# Fitting an antibody to ribosomal protein bL21

The surface this antibody covers is a set of β-strands and their adjoining loops, where small hydrophobic side chains lie among charged ones. It belongs to the large ribosomal subunit protein bL21. The binder is an Fv made of a VH and a VL chain, and residues are numbered sequentially along each chain.

Target sequence: MSKYAIIETGGKQYRVEEGQPVITERLPDSQAGSKVAFDRVLVIGAEGKTKIGQPYVKGAKVSGTVAAEFKGEKIKVFKYKRKTRQARRRGHRQIYTKTLIQEIRG

Starting design: VH: EVQLVQSGAEVKKPGASVKVSCKASGYTFTSYVIHWVRQAPGQGLEWIGGIFADSGKAIYRRKFQGRVTMTADTSTSTVYMELSSLRSEDTAVYYCARTGKGGIWYWGQGTLVTVSS VL: DVQVTQSPSSLSASVGDRVTITCRSSQSLNFLDVIDFLSWYLHKPGKAPQLLIYEASRRASGVPDRFSGSGSGTDFTLTISSLQPEDFATYYCMQDKRLPLTFGQGTKVEIK

Predicted complex (target, then binder):
């Protein structure tokens, strides 16, 4: 069974496994072939053992290589945030990053 | 136990093409990028391009764009690099290479390609 | 493209000397203040390059303790604390934060 982790990036949580891809919201300054890393690791699990952070597992890091950026399906919703005034235009497509996870350290 | 085994040395004339193979073993082939790096006599290391084994998508260094093609065969865990319109300055040792935890941990043994008239 | 530049281009040293090689990147190799994507390689004629240091400061498996890496962002250093006979070789830094992967021009370490 592969080592896994729960990471936090962009205000969202993702389950990742060594040797497997993960799809996240767009990572800053990353394109296909770019290396990326995450240190906000909430959980690390391996066979028989689980580390749970408070809130983050100290010293833990997850690294990988970006395989692609892509746009998702169009979102046709009215979005009015009370305190942010962020409004998405009708037909906006969210950009996502596919990353091949290579190491879960911790 | 990770191994990258390359095809043997090649001698080519200017204008020809060469296709170098790199057979991977000891790991999940589709989980990593395979890179190609060369070293010409008296020169440093030069990255040529890389291929994502899962999709077959390749990214080439601009100077080789249009002359290099990389492919992957997942059924044999083998990547290929073909360099066309060969010139004398393409004489080099060509390495396939795979990343590890960070950096490039695994290198093929190298394939000498000699381009001479 | 991200360029990396090594200094010096060559040096002469004796067995037992401390050797320091520097690498400077045209762009920060730091990702989100988590890791620096800079590695160091040893290369001898007729052999494949050998990874010494990755993520700026982590020693690869089987690499002797005399090799250490330091630095962050754009400035990085490889140190060999006590040069051994097998360490006479050419050393390269490389960035793998972004494609194209780019290598320094190399530093040849020669017997004095």
């Amino acid at each position: 069974m592969s080592k896994y982790a729960i990471i936090e990036t962009g205000g969202k949580q993702y389950r990742v496994e060594e040797g497997q891809p993960v799809i996240t919201e767009r990572l800053p300054d990353s394109q296909a072939g770019s290396k990326v890393a995450f240190d906000r690791v909430l959980v690390i699990g391996a066979e028989g053992k689980t580390k749970i952070g408070q809130p983050y597992v100290k010293g833990a890091k997850v690294s990988g290589t970006v395989a692609a950026e892509f746009k998702g399906e169009k979102i046709k919703v009215f979005k009015y945030k009370r305190k942010t005034r962020q409004a998405r235009r009708r037909g906006h497509r969210q950009i996502y990053t596919k990353t091949l996870i290579q190491e879960i350290r911790g | 136990e990770v191994q990258l085994v390359q095809s043997g040395a090649e001698v080519k004339k200017p204008g020809a093409s060469v296709k170098v193979s790199c057979k991977a073993s000891g790991y999940t082939f589709t989980s990593y990028v395979i890179h190609w790096v060369r070293q010409a006599p008296g020169q440093g290391l030069e990255w040529i391009g890389g291929i994502f084994a899962d999709s077959g998508k390749a990214i080439y260094r601009r100077k080789f764009q249009g002359r290099v093609t990389m492919t992957a065969d997942t059924s044999t865990s083998t990547v290929y690099m073909e360099l066309s319109s060969l010139r004398s300055e393409d004489t080099a040792v060509y390495y396939c290479a795979r990343t590890g935890k960070g950096g490039i941990w695994y290198w093929g043994q190298g394939t000498l390609v000699t381009v001479s008239s | 493209d991200v360029q990396v530049t090594q200094s010096p281009s060559s040096l002469s040293a004796s067995v037992g000397d401390r050797v320091t090689i520097t690498c400077r990147s045209s762009q920060s190799l730091n990702f989100l203040d988590v890791i620096d994507f800079l590695s160091w390689y040893l290369h001898k004629p007729g052999k494949a390059p050998q990874l010494l240091i990755y993520e700026a400061s982590r020693r690869a498996s089987g690499v002797p303790d005399r090799f250490s890496g330091s630095g962050s962002g754009t400035d990085f250093t490889l140190t060999i604390s006590s040069l051994q006979p097998e360490d006479f070789a050419t050393y390269y830094c490389m960035q793998d934060k972004r494609l194209p992967l780019t290598f320094g021009q190399g530093t040849k370490v020669e017997i004095k």

Each mutant is made from the best design so far, the current lead, and compared with it. All structures and binding outcomes here are computed predictions, with nothing measured.

## The CDR3 loops and CDR-L2

For VH T99P, the predicted outcome is a loss of affinity. VH Thr99, in CDR-H3, only grazes target Gln102, and with proline there the antibody has no reliably modelled position. So little contact is at stake that the likelier cause is loop shape, since proline restricts the backbone and removes its amide hydrogen.

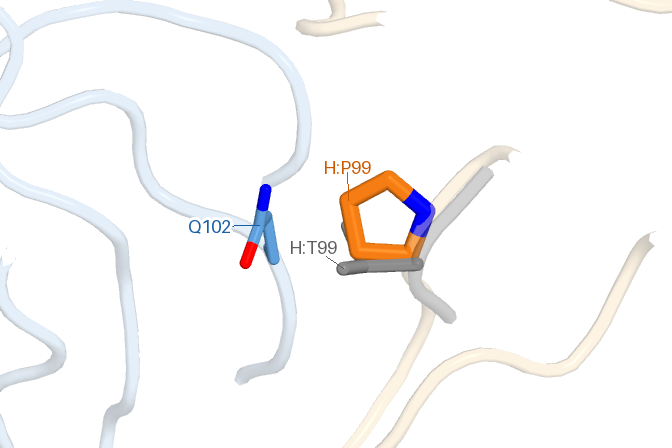
VH T99P is overlaid on the earlier design's pose near target Gln102, with the old side chain gray, the new one orange and the target blue. Here and below, any dashes link polar atoms that lie close in one sampled model; the text counts only contacts that most of the models share.

VL L99Y sends predicted affinity up. Leucine and tyrosine at this CDR-L3 position both rest against target Gly33, while VH Phe52 gains contact with target Thr65. Glycine leaves the target's backbone exposed, and a broad ring may cover it better than a forked leucine. This mutant becomes the current lead.

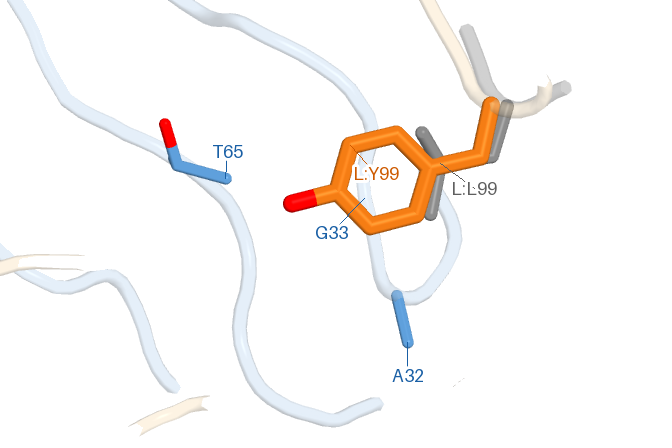
VL L99Y is shown with target Ala32, Gly33 and Thr65.

Following VL R58W, the target is expected to be bound far more weakly than by the current lead. VL Arg58, in CDR-L2, lies against target Arg105 despite their shared positive charge. Tryptophan removes that repulsion but yields no trustworthy pose, perhaps because its rigid rings fit poorly here.

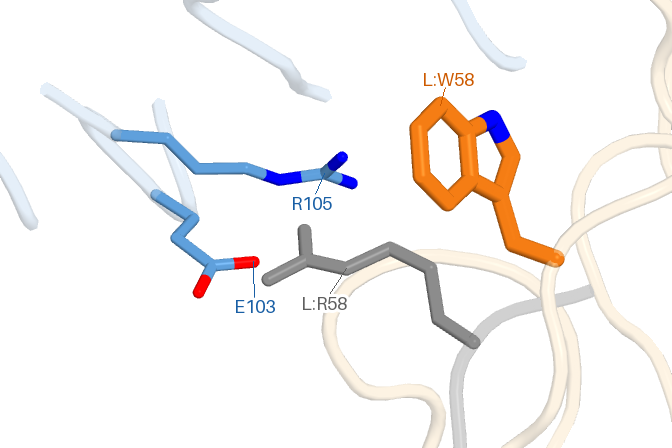
VL R58W is shown with target Glu103 and Arg105.

In a word, the prediction for VH G102T is worse, and by a wide margin. VH Gly102, in CDR-H3, just brushes target Lys35, and the mutant cannot be placed with confidence. Threonine branches right next to the backbone, which may crowd the loop or alter its shape.

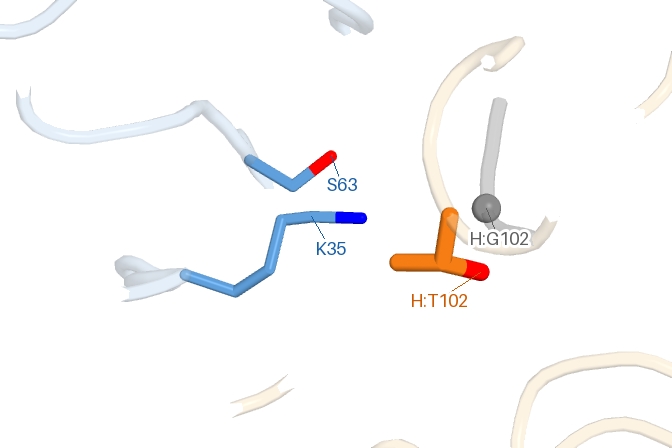
VH G102T is overlaid on the earlier design's pose beside target Lys35 and Ser63.

Next to the current lead, VL R58E is predicted to bind far worse. Replacing arginine with an acid opposite target Arg105 looks attractive on paper, yet no dependable pose emerges. Both glutamate and tryptophan fare badly, so arginine may supply something that its contacts do not reveal.

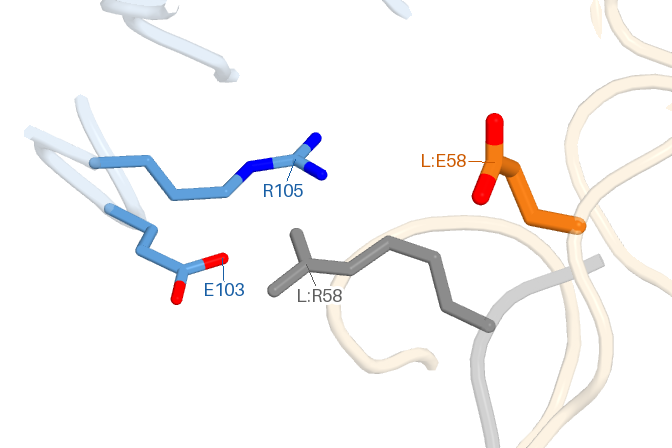
VL R58E is shown with target Glu103 and Arg105.

With VH G102K, modelled binding is enhanced. Where glycine hardly reached target Lys35, the new lysine residue makes a backbone hydrogen bond to target Glu103. Its neighbor VH Lys101 gains a salt bridge to target Glu18, while VL Arg58 stops leaning on target Arg105 and comes near another positive residue, target Lys61.

Size alone therefore cannot explain the threonine result. A flexible side chain with no branch near the backbone may suit this loop better. VH Lys102 is carried forward.

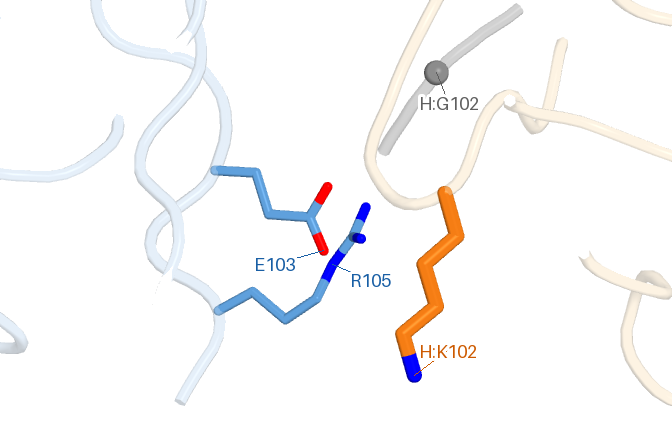
VH G102K is shown with target Glu103 and Arg105, with the old binder overlaid on the new pose.

## CDR-H2 and CDR-L3 against the small residues

The predicted outcome of VH F52M is a large loss of affinity. VH Phe52, in CDR-H2, spreads across target Thr65, Val66, Ala67 and Leu100, whereas the methionine mutant has no reliable pose. Methionine is hydrophobic too, but its thin chain probably cannot stand in for a flat ring over this patch.

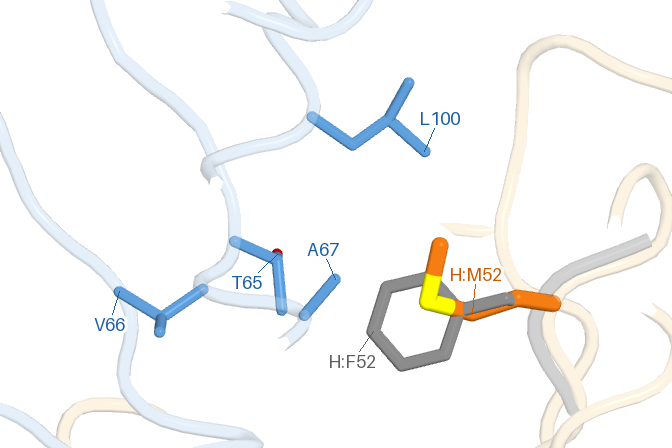
VH F52M is overlaid on the earlier design's pose with target Thr65, Val66, Ala67 and Leu100.

VH F52L takes predicted affinity sharply down. The same ring contacts are given up, and again the complex cannot be modelled with confidence. Two nonaromatic replacements with the same result suggest that this patch needs the shape of phenylalanine as well as its greasiness.

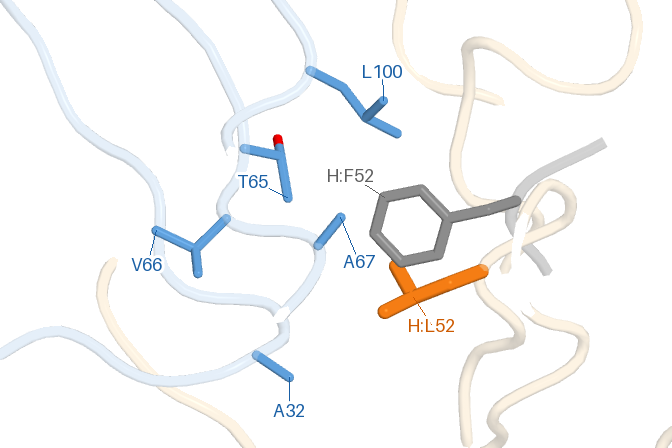
VH F52L is shown with target Ala32, Thr65, Val66, Ala67 and Leu100.

After VL Y99M, the target is expected to be held more tightly than by the current lead. Methionine, like the tyrosine it replaces, sits against target Gly33 and shares a backbone-to-backbone hydrogen bond with it. The gains lie elsewhere: VH Tyr32 settles against target Gln102, and VL Asp96 against target Lys35.

A ring is evidently not required here. With methionine ahead of tyrosine and tyrosine ahead of leucine, what matters may be how each lets the rest of the interface seat itself. VL Met99 joins the current lead.

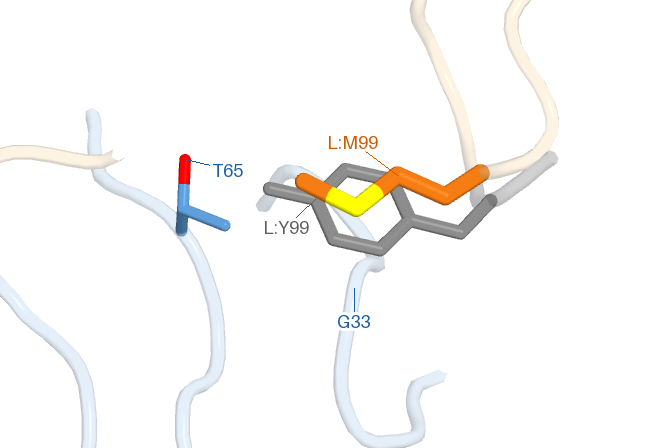
VL Y99M is shown with target Gly33 and Thr65.

## CDR-H3 and the CDR1 aromatics

The one-word prediction for VH K101R is neutral. Arginine in this CDR-H3 position keeps lysine's salt bridge to target Glu18 and its contact with target Glu103, but also comes near the positive target Lys3. Either basic side chain seems able to do the job, and lysine stays.

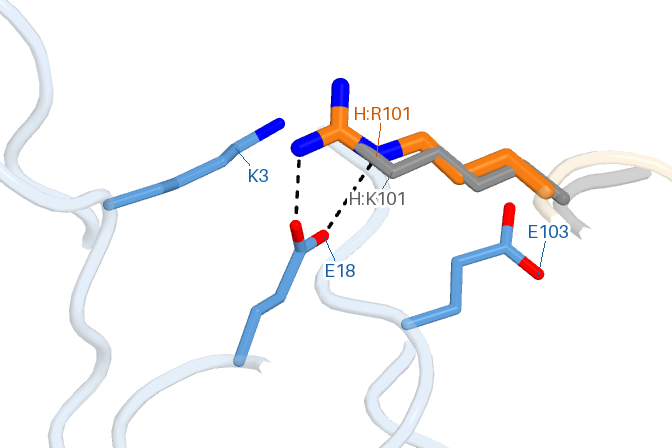
VH K101R is shown with target Lys3, Glu18 and Glu103.

Compared with the current lead, VL F37Y is predicted to bind about equally well. VL Phe37, in CDR-L1, lies against target Lys35 and Val36. Tyrosine keeps the first contact and trades the second for a hydrogen bond to that valine's backbone. The bond may only repay the cost of taking a hydroxyl out of water, and phenylalanine is retained.

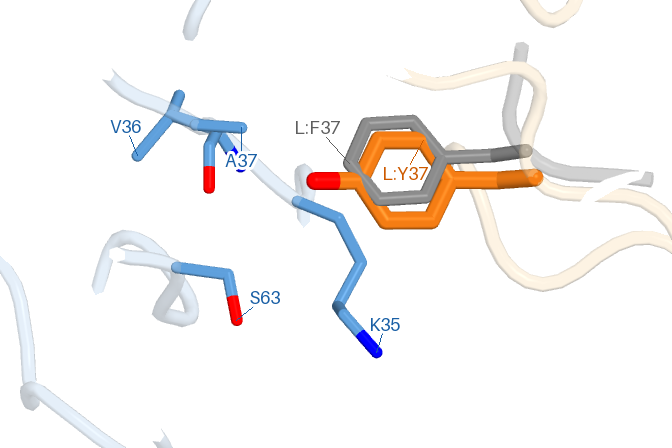
VL F37Y is shown with target Lys35, Val36, Ala37 and Ser63.

VH Y32R leaves computed binding essentially unaffected. Both side chains at this CDR-H1 position touch target Gln102, and arginine adds a hydrogen bond to its backbone. VH Val33 also gains contact with target Thr65. However, VH Ser31 loses its hydrogen bond to the backbone of target Gly19, and VH Asp54 loses its salt bridge to target Lys98. The changes appear to cancel, so tyrosine remains.

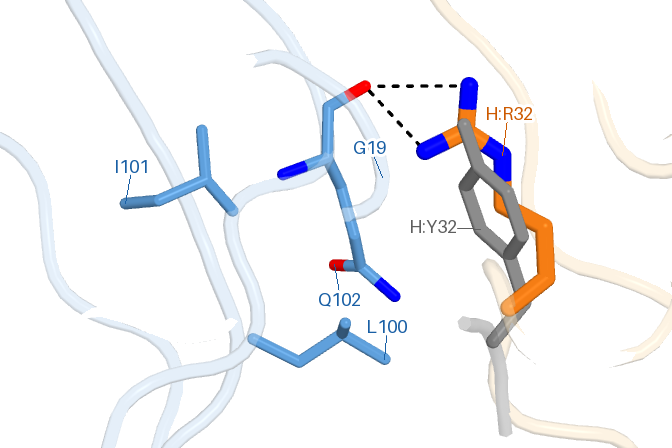
VH Y32R is shown with target Gly19, Leu100, Ile101 and Gln102.

## CDR-L1, CDR-L3 and their charged neighbors

For VL I35V, the predicted outcome is a gain of affinity. VL Ile35, in CDR-L1, presses against target Ala37 and Lys61, which the shorter valine scarcely reaches. Target Lys61 gains a salt bridge with VL Glu55 and loses a backbone hydrogen bond with VL Val34, while VL Asp96 fits less closely against target Lys35. Trimming the side chain may free target Lys61 to pair with the acid, outweighing those losses. This mutant becomes the current lead.

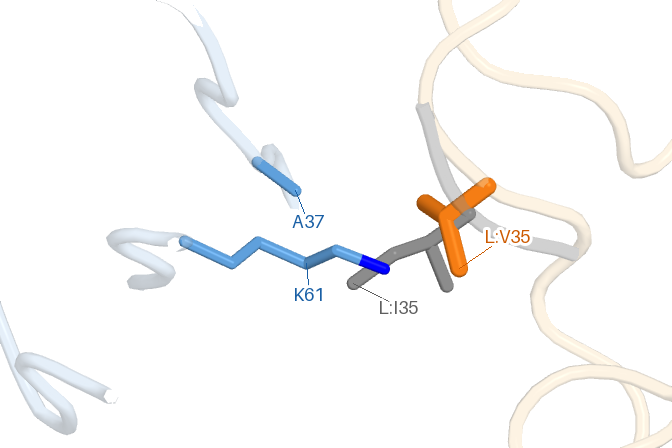
VL I35V is shown with target Ala37 and Lys61.

Predicted affinity drops steeply with VL R98Y. VL Arg98, in CDR-L3, holds target Asp29 through both a salt bridge and a hydrogen bond to its backbone, and rests on target Ser34. Tyrosine merely skims target Asp29, Gly33 and Ser34, and VL Met99 loses its backbone bond to that glycine. VL Asp96 regains close contact with target Lys35, apparently too little to make up for the missing charge pair and hydrogen bonds.

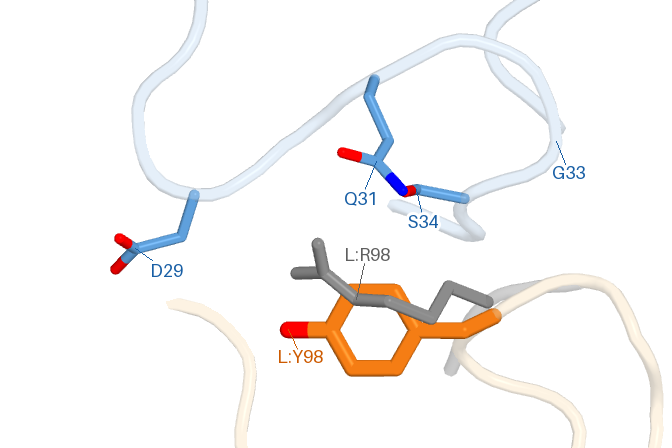
VL R98Y is shown with target Asp29, Gln31, Gly33 and Ser34.

Following VL K97L, the target is expected to be bound far less well than by the current lead. VL Lys97 forms a salt bridge with target Asp29 and a backbone-to-backbone hydrogen bond with target Lys35. The mutant adopts a different pose, in which leucine only brushes target Pro21. The lysine's charge plausibly helps hold CDR-L3 in register.

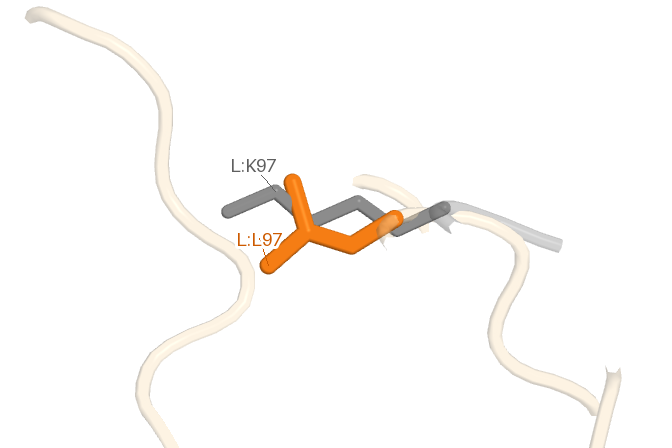
VL K97L is shown with the old binder overlaid on the new pose and no target residue near enough to draw.

With VL V34K, modelled binding is greatly diminished. VL Val34, in CDR-L1, nestles among target Ala37, Phe38, Asp39 and Lys61. Lysine keeps contact only with the aspartate, forming a salt bridge to it. That charge pair seems a poor exchange for a compact side chain's snug fit, and valine stays.

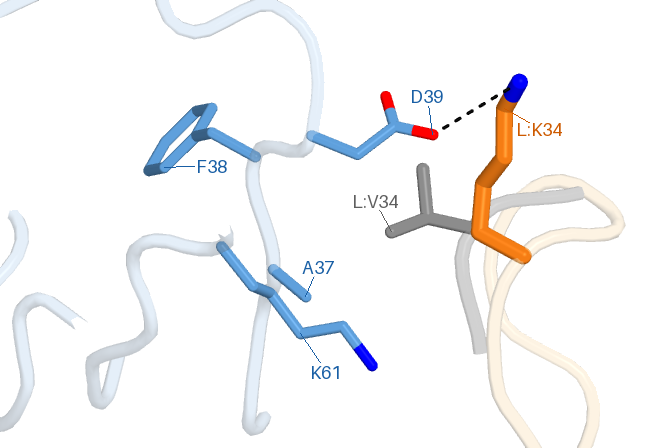
VL V34K is shown with target Ala37, Phe38, Asp39 and Lys61.

## The whole interface

The best design overall carries VH G102K + VL I35V + VL L99M, the last reached by way of tyrosine. It is predicted to bind far better than the start, and its interface is modelled with confidence.

Final design: VH: EVQLVQSGAEVKKPGASVKVSCKASGYTFTSYVIHWVRQAPGQGLEWIGGIFADSGKAIYRRKFQGRVTMTADTSTSTVYMELSSLRSEDTAVYYCARTGKKGIWYWGQGTLVTVSS VL: DVQVTQSPSSLSASVGDRVTITCRSSQSLNFLDVVDFLSWYLHKPGKAPQLLIYEASRRASGVPDRFSGSGSGTDFTLTISSLQPEDFATYYCMQDKRMPLTFGQGTKVEIK

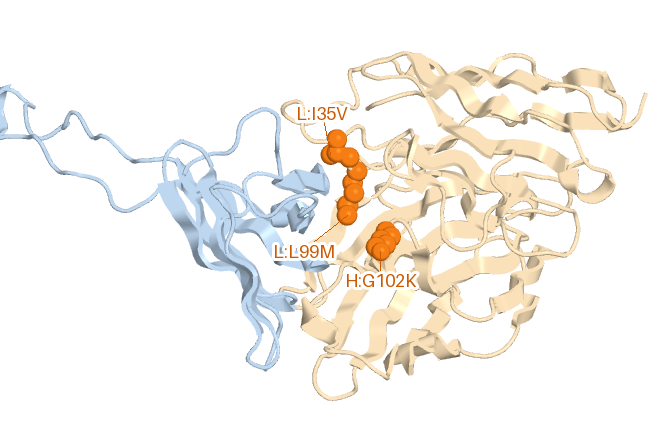
The final complex is shown with the target pale blue, the binder pale orange and the side chains that differ from the start as orange spheres.

The predictions favor a binder that combines close-fitting hydrophobic side chains with well-placed charges. That means phenylalanine at VH 52 over target Thr65 to Ala67, compact valine at VL 34, and basic residues at VL 97 and 98 facing target Asp29. They also favor lysine at VH 102, methionine at VL 99 against target Gly33, and the smaller valine at VL 35, with VL Glu55 pairing with target Lys61 and Arg105.

There is latitude for lysine or arginine at VH 101, phenylalanine or tyrosine at VL 37, and tyrosine or arginine at VH 32. The predictions argue against proline at VH 99, threonine at VH 102, losing the ring at VH 52 and removing either positive charge opposite target Asp29. They also discourage matching charges by eye: lysine at VL 34 and glutamate at VL 58 both look complementary to this target, yet valine and arginine are predicted to serve far better.